Biochemist: A tryptophan, set among a leucine and several aspartates near the end of the chain, marks this site on a rhodanese domain-containing protein from leotiomyceta.

The target sequence is: MSNHTIASLERISREDLAKKVRAEDSKLAIIDVRDSDYIGGHILGCQNVPTNTHDYKMPELVRTLKEKETVVFHCALSQQRGPSSALKYLRERERLSEGDDALKQKVFVLDGGFQKWQEKYGMDTKLTEGYVKDLWDDY

The starting minibinder, 69 residues long, is: QPTLAEVVRRLRQLAREIKAQGGRASPRQLEELQRLLVQIFELKAREKGPGAAATFTEQAIRIWVLAPP

A model of the two together, with the target as the first chain:
């Protein structure tokens, strides 16, 4: 029986995630769930798994990420799509009976999503790829 | 007279307001949205030409106006 809820989801700060990306952590996976708005930049090394694919992609995603120690989900703001995707992943991981491996893997939502990430790291080419500053400018 | 950054920032603010209302824009909000999108197109077109402006304006709509949170 799943104990995962939106309220129980853990969040990771942009600063803590940036440390892992700079370290080139091979056990880190970053899942960007943006769909038509997957534009204007993304976190270096992320995998784009748009929300409209989740109904059939989640079993495969759980299997392909089983060796990762840290999995981070996010969308543009991490208010709806990111959290919902992380929850779906956790429930699918539990359903597939990934017992001991599931207990070792930490799953987070990136707090503030790509919007908050780009405010600090958009211009940093070691952390962000394909950045289009004009789309995100906050002046 | 406004910069592109200023207009994009106002577009973002207006889109947040409309979403907080359940996605229903008032007549004033719709008029302002249309005005801001025209301004974005015109400012970008001066910088990079009308093709780039059309692309940029569509991208801004996708990111700020249409995308769910």
């Amino acid at each position: 029986m799943s104990n995962h809820t939106i309220a129980s989801l853990e969040r990771i700060s942009r600063e803590d995630l940036a440390k892992k990306v700079r370290a080139e952590d091979s056990k880190l996976a970053i899942i960007d769930v943006r769909d038509s708005d997957y534009i204007g930049g993304h976190i270096l090394g992320c995998q784009n798994v748009p929300t409209n694919t989740h109904d059939y992609k989640m079993p495969e995603l759980v299997r392909t990420l089983k060796e990762k120690e840290t999995v981070v989900f996010h969308c543009a703001l991490s208010q709806q799509r990111g959290p919902s995707s992380a929850l779906k992943y956790l429930r699918e991981r539990e359903r597939l009976s990934e017992g001991d491996d599931a207990l070792k893997q930490k799953v987070f939502v990136l707090d503030g999503g790509f919007q908050k990430w780009q405010e600090k790291y958009g211009m940093d080419t070691k952390l962000t790829e394909g950045y289009v500053k004009d789309l995100w400018d906050d002046y | 007279q406004p910069t592109l950054a200023e207009v994009v920032r106002r577009l973002r603010q207006l889109a947040r307001e409309i979403k907080a209302q359940g996605g229903r824009a008032s007549p004033r909000q719709l008029e302002e949205l249309q005005r801001l999108l025209v301004q974005i197109f015109e400012l970008k077109a001066r910088e990079k030409g009308p093709g780039a402006a059309a692309t940029f304006t569509e991208q801004a709509i996708r990111i700020w106006v249409l995308a769910p949170p």

Structural biologist: All structures and outcomes here are computed, not measured, and real binding may differ.

Biochemist: The binder's Phe56, in helix 3, rests against the target's Asp134 and Leu135. Does Phe56→Glu weaken or strengthen the grip?

Structural biologist: It greatly weakens the predicted grip, leaving no reliable pose. Glutamate probably strips cover from that leucine while bringing negative charge near the aspartate.

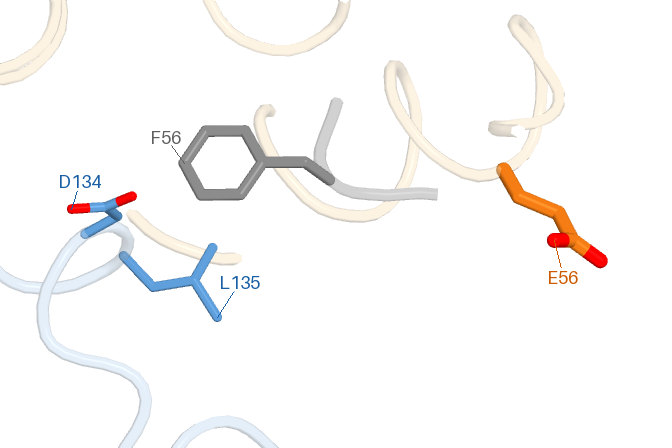
Phe56→Glu overlaid on the earlier pose, with the old side chain gray, the new one orange, and target Asp134 and Leu135 blue. These views use one predicted model apiece and draw its polar contacts as dashes; the discussion ignores those that don't recur across predictions.

Biochemist: The binder's Ala60, a turn along, only grazes target Leu135. Does Ala60→Leu make a weaker binder?

Structural biologist: No, a stronger one in the prediction, and it becomes the running best. Leu60 settles against that leucine, probably filling space alanine leaves empty.

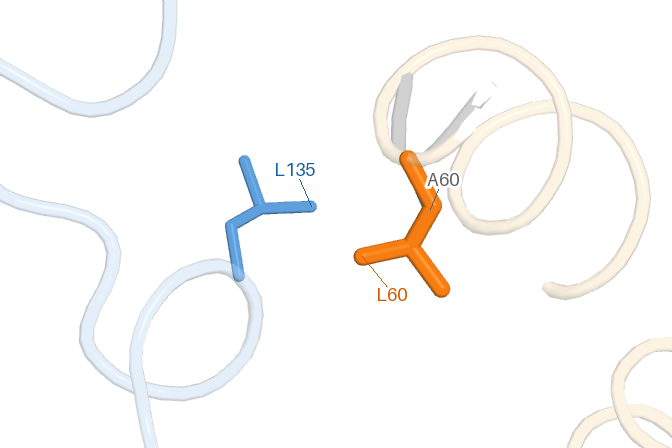
Ala60→Leu beside target Leu135.

Biochemist: Is Thr3→Ser/Val8→Thr/Arg12→Phe/Arg24→Asn likely to be harmful? Of these, only Arg12, in helix 1, makes steady contact, hydrogen bonding to the target backbone from Leu135 to Asp137, touching Trp136 and pairing with Asp138.

Structural biologist: No, it is predicted to help, and all four edits carry forward. Phe12 lies against target Leu135, Trp136 and Asp137, while Thr8 brushes Asp134. Aromatic packing may suit this stretch, though no edit is isolated.

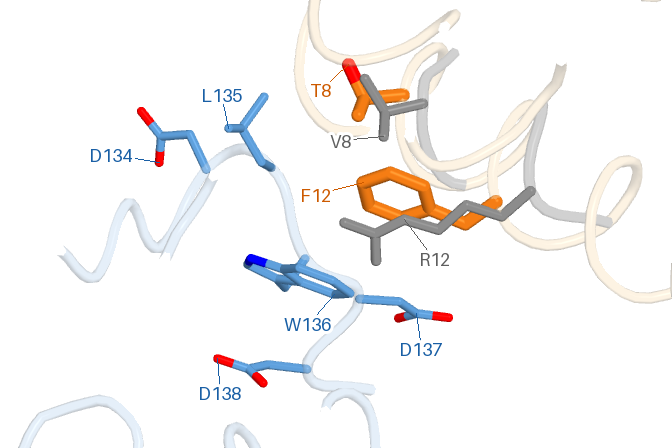
Arg12→Phe and Val8→Thr along target Asp134 to Asp138.

Biochemist: Alongside Phe12's new contacts, the binder's Gln59 meets target Ile39 and Leu135. Is binding better after Phe12→Trp/Gln59→Lys, or not?

Structural biologist: It is predicted to be far worse. Lys59 keeps both neighbours, but Trp12 leaves phenylalanine's patch for target Tyr139. The larger ring may fit poorly, or the lysine may dislike its greasy surroundings.

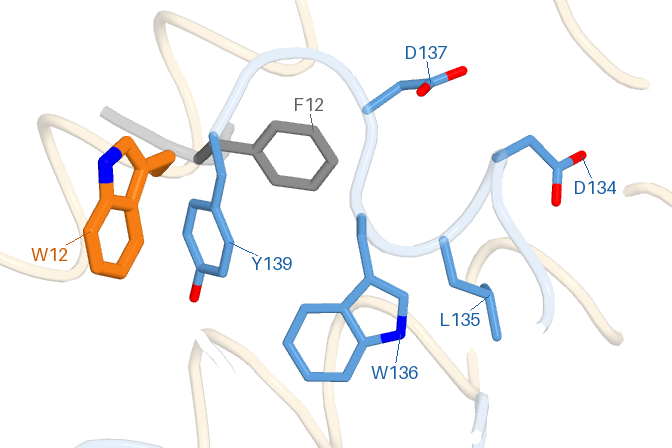
Phe12→Trp with target Leu135, Trp136, Asp137 and Tyr139.

Biochemist: Would Phe12→Thr/Arg16→Gly/Phe56→Trp/Leu60→Glu leave binding unaffected? Arg16, in helix 1, forms a salt bridge with target Asp137, and the others all touch target Leu135.

Structural biologist: No, expected binding drops sharply, with no dependable pose. The hydrophobic cluster around that leucine is probably disrupted, and glycine may also loosen helix 1.

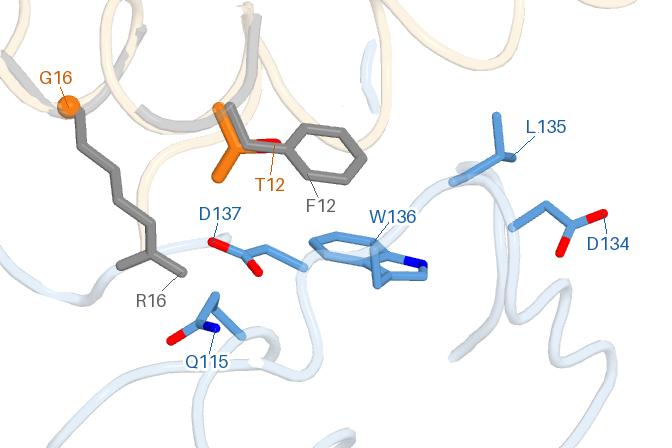
Phe12→Thr and Arg16→Gly overlaid on the earlier pose, near target Asp134 to Asp137.

Biochemist: The binder's Ile63 contacts target Ile39, Leu135 and Trp136, and its Trp64 hydrogen bonds to that leucine's backbone. Its tail prolines hold the target's Gln79 to Arg81. How does affinity change with Ile63→Asn/Trp64→His/Pro68→Trp/Pro69→Asn?

Structural biologist: Predicted affinity falls steeply, and the binder cannot be placed with confidence. Lost nonpolar surface and a floppier tail could both contribute.

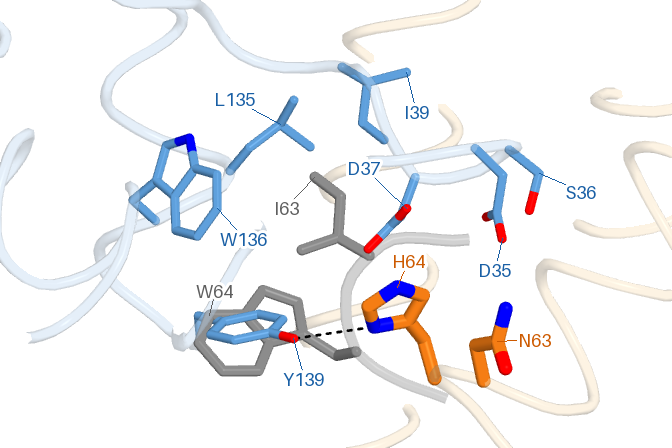
Trp64→His and Ile63→Asn near target Ile39, Leu135 and Trp136.

Biochemist: Does Phe12→Val/Arg16→Tyr/Ile63→Ala/Pro69→Ala weaken or strengthen the grip? The old residues reach the target's Leu135 to Asp137, Ile39, Gln79 and Gln80.

Structural biologist: It weakens the modelled grip severely, and no trustworthy pose emerges. Shrinking three packing side chains at once plausibly leaves gaps, but the blame cannot be divided.

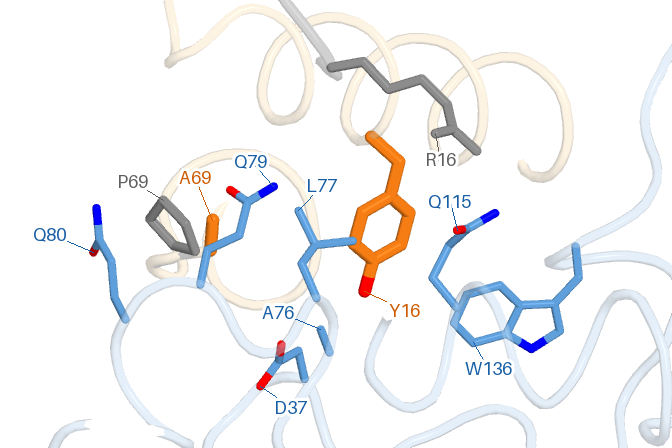
Pro69→Ala and Arg16→Tyr with target Leu77, Gln79, Gln80 and Trp136.

Biochemist: The binder's Phe12 and Arg16 both meet target Asp137. Does Phe12→Arg/Arg16→Glu make a weaker binder?

Structural biologist: Yes, weaker by prediction. Arg12 takes over the salt bridge to that aspartate, while Glu16 finds no lasting partner. Losing the ring's packing may be the cost, though both edits are in play.

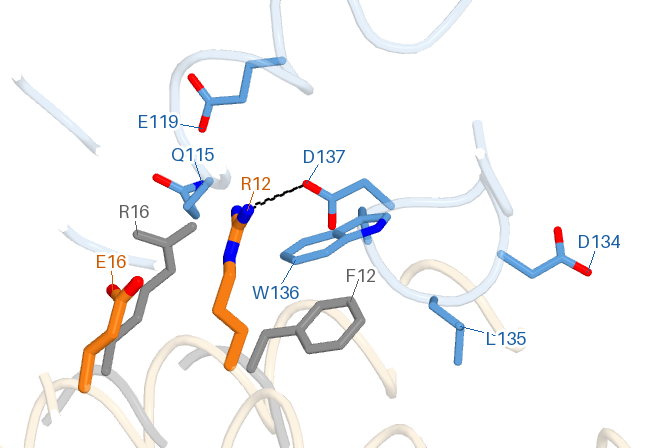
Phe12→Arg/Arg16→Glu near target Leu135, Trp136 and Asp137.

Biochemist: This step restores two starting residues, Thr8→Val/Leu60→Ala. Thr8 skims target Asp134, and Leu60 leans on target Leu135. Is that likely to be harmful?

Structural biologist: Yes, very harmful to predicted binding. Val8 and Ala60 make only glancing contacts, and the binder's Phe12 slips off target Leu135 and Trp136. That fits the earlier gain from Leu60 alone, although position 8 may contribute.

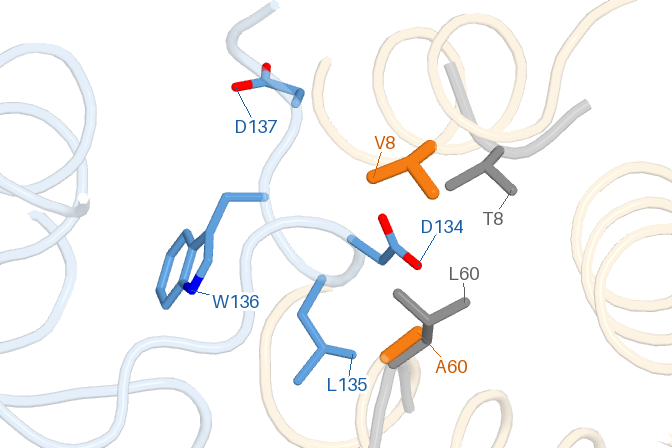
Thr8→Val/Leu60→Ala beside target Asp134 to Asp137.

Biochemist: Is binding better after Phe12→Lys/Arg16→Glu/Gln59→Met/Pro69→Gln? The first three touch the target's Leu135 to Asp137 stretch, and the proline meets its Gln79 and Gln80.

Structural biologist: No, computed binding is much worse. Yet Lys12 hydrogen bonds to the target backbone and Gln69 to both glutamines, while Met59 keeps its neighbours and Glu16 has none. Polar groups must shed water to pair up, so the new bonds may not repay lost ring packing and tail stiffness.

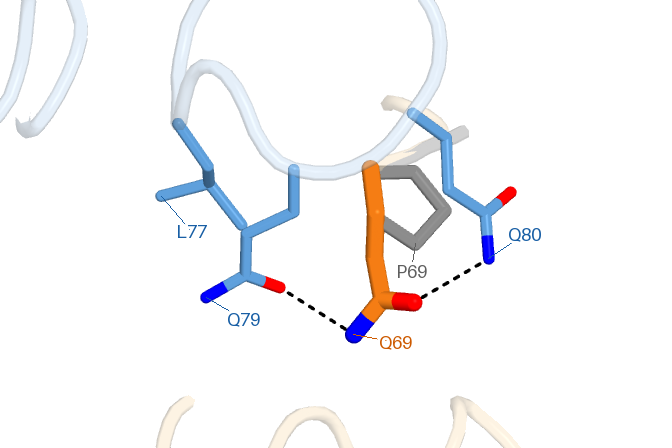
Pro69→Gln with target Leu77, Gln79 and Gln80.

Biochemist: Would Phe12→Arg/Thr55→Ile/Phe56→Val/Trp64→His leave binding unaffected? Thr55 has no steady contact, while the three aromatics gather around target Leu135.

Structural biologist: No, predicted binding drops a long way, and the pose shifts. Arg12 and Val56 scarcely reach the target, and Ile55 stays clear. His64 keeps the backbone hydrogen bond but exchanges target Trp136 and Asp137 for Tyr139. Reduced aromatic packing is the likely cause.

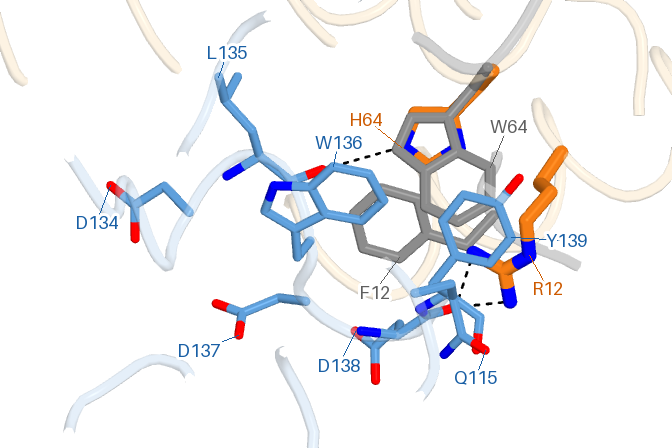
Trp64→His and Phe12→Arg along target Asp134 to Tyr139.

Biochemist: Describe the affinity change with Arg16→Gln/Glu58→Asp/Leu60→Ala/Trp64→His. Glu58 has no regular partner, while the others engage target Leu135 to Asp137.

Structural biologist: Predicted affinity falls. The binder shifts, Gln16 and Ala60 make only faint contact, and its Phe12 leaves its patch for target Gln115. His64 retains the backbone bond and touches target Trp136, so thinner packing around the target's leucine may be responsible.

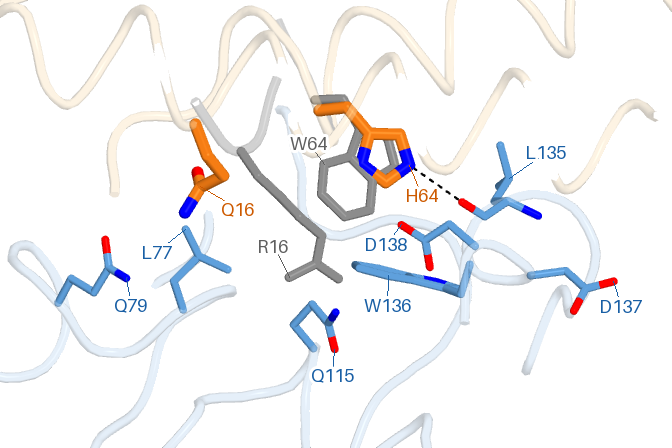
Trp64→His and Arg16→Gln with target Leu77, Gln79, Leu135 and Trp136.

Biochemist: The binder's Arg62 lies against target Ser36 and Ile39, and its Phe12 against target Leu135 to Asp137. Does Phe12→Tyr/Arg62→Glu weaken or strengthen the grip?

Structural biologist: It weakens the expected grip. Tyr12 hydrogen bonds to the backbone of target Asp134 and Leu135, and Glu62 to target Ser36. However, the ring packs less widely, and added negative charge may sit poorly on this acidic site.

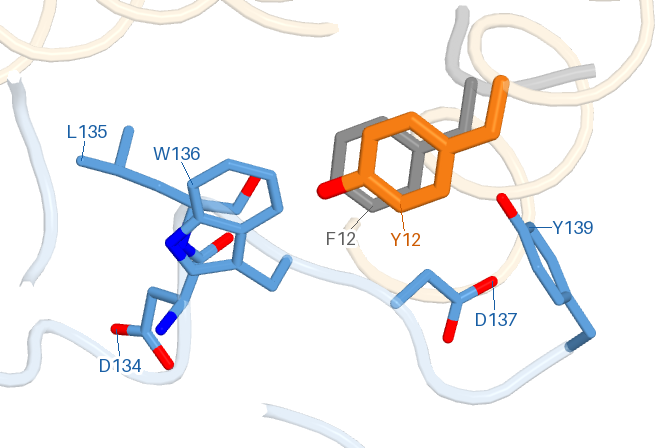
Phe12→Tyr beside target Asp134 to Asp137.

Biochemist: Ala67, in the binder's tail, sits against target Asp37. Does Ala67→Met make a weaker binder?

Structural biologist: Yes, far weaker in the prediction, without a credible pose. Methionine is probably too long for the space where the tail meets the target.

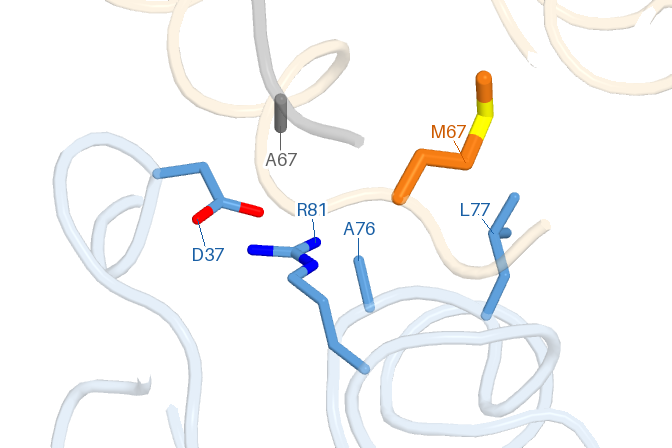
Ala67→Met overlaid on the earlier pose, near target Asp37, Ala76, Leu77 and Arg81.

Biochemist: Is Ala67→Thr, at that same contact with target Asp37, likely to be harmful?

Structural biologist: Yes, harm is predicted, though less than with methionine. Thr67 only brushes target Asp37, Ala76 and Arg81. Even a small branched side chain seems to spoil the close fit.

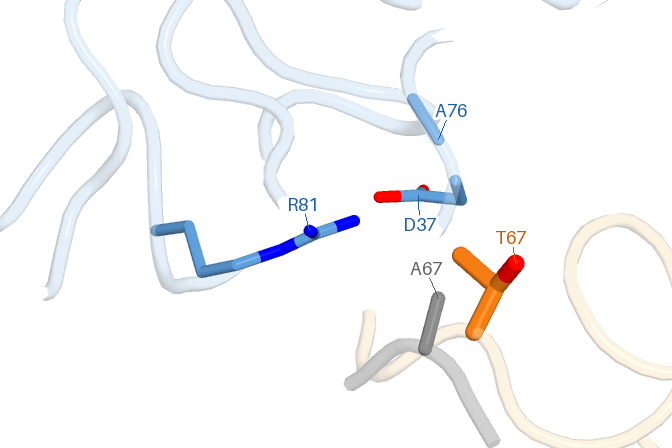
Ala67→Thr with target Asp37, Ala76 and Arg81.

Biochemist: Is binding better after Arg16→Asn/Ile63→Leu/Trp64→His/Pro69→Thr, or not? The old residues supply the bridge to target Asp137 and packing around its Trp136 and Gln80.

Structural biologist: Modelled binding is far worse, and no convincing pose remains. Leucine preserves isoleucine's greasiness but changes its shape, and altering the helix and tail together may remove too much support.

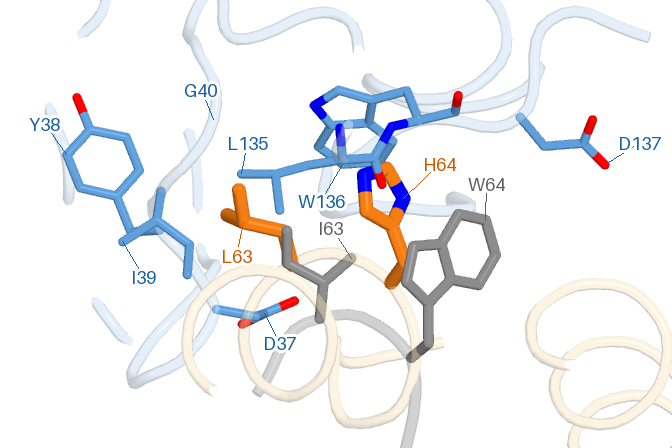
Trp64→His and Ile63→Leu overlaid on the earlier pose, near target Ile39, Leu135 and Trp136.

Biochemist: Would Phe12→Tyr/Arg16→Lys/Gln59→Arg/Arg62→Lys leave binding unaffected? The first two share target Asp137, and the other two share target Ile39.

Structural biologist: No, computed binding drops. Tyr12 bonds to the backbone of target Asp134 but leaves Leu135, and Lys16 makes no salt bridge. Arg59 keeps its neighbours, while Lys62 loses target Ser36. Several small losses may add up.

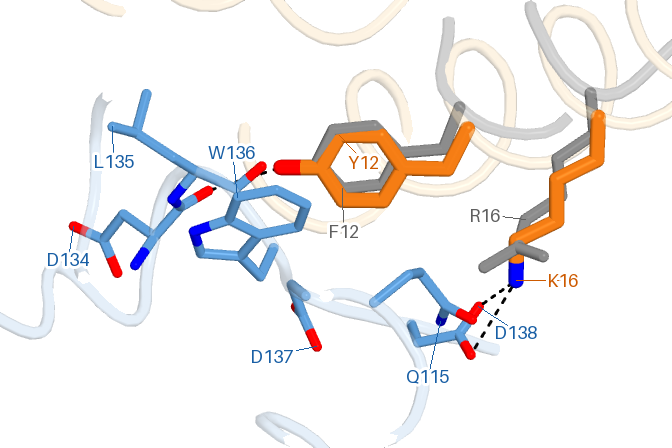
Phe12→Tyr and Arg16→Lys with target Gln115 and Asp134 to Asp138.

Biochemist: Describe the affinity change with Arg16→Glu/Leu37→Ala. Arg16 pairs with target Asp137, while the binder's Leu37, in helix 2, makes no steady target contact.

Structural biologist: Predicted affinity rises, making this the running best. Glu16 hydrogen bonds to target Tyr139. The binder's Arg9 forms a salt bridge with target Asp138, and its Phe12 moves from its old patch onto that aspartate. Helix 1 seems to find another way to hold the target's end. Glu16 also appears in two losing steps, both lacking Phe12, so its value may depend on that ring, or Ala37 may help in a way the contacts don't explain.

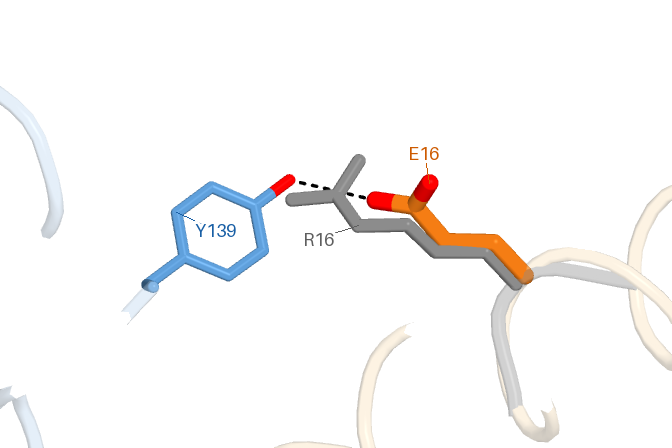
Arg16→Glu beside target Tyr139, with the old binder overlaid on the new pose.

Biochemist: Which design is best overall?

Structural biologist: That one, predicted to be far better than the start. It carries Thr3→Ser/Val8→Thr/Arg12→Phe/Arg16→Glu/Arg24→Asn/Leu37→Ala/Ala60→Leu.

Its sequence is: QPSLAEVTRRLFQLAEEIKAQGGNASPRQLEELQRLAVQIFELKAREKGPGAAATFTEQLIRIWVLAPP

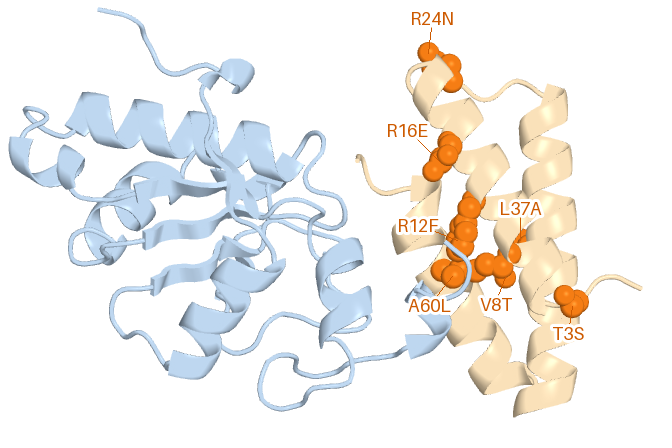
The final complex, with the target pale blue, the binder pale orange, and side chains that differ from the start as orange spheres.

Biochemist: What does this target want from a binder?

Structural biologist: The predictions favor hydrophobic cover for the target's Leu135, Trp136 and Ile39. The binder's helix 3 provides it through Phe56, Leu60, Ile63 and Trp64, flanked by Gln59 and Arg62, with Trp64 also bonding to the target backbone. Single edits support phenylalanine over glutamate at 56 and leucine over alanine at 60, while the others rest on combined edits.

On helix 1, they favor Phe12, with Arg9 and Glu16 as polar partners for the target's Asp138 and Tyr139. In the binder's tail, they favor a small Ala67, followed by prolines that lie against the target's Gln79 to Arg81 and make backbone hydrogen bonds.

They argue against acidic or smaller side chains in the hydrophobic cluster, extra bulk at binder position 67, and trading close packing for additional hydrogen bonds.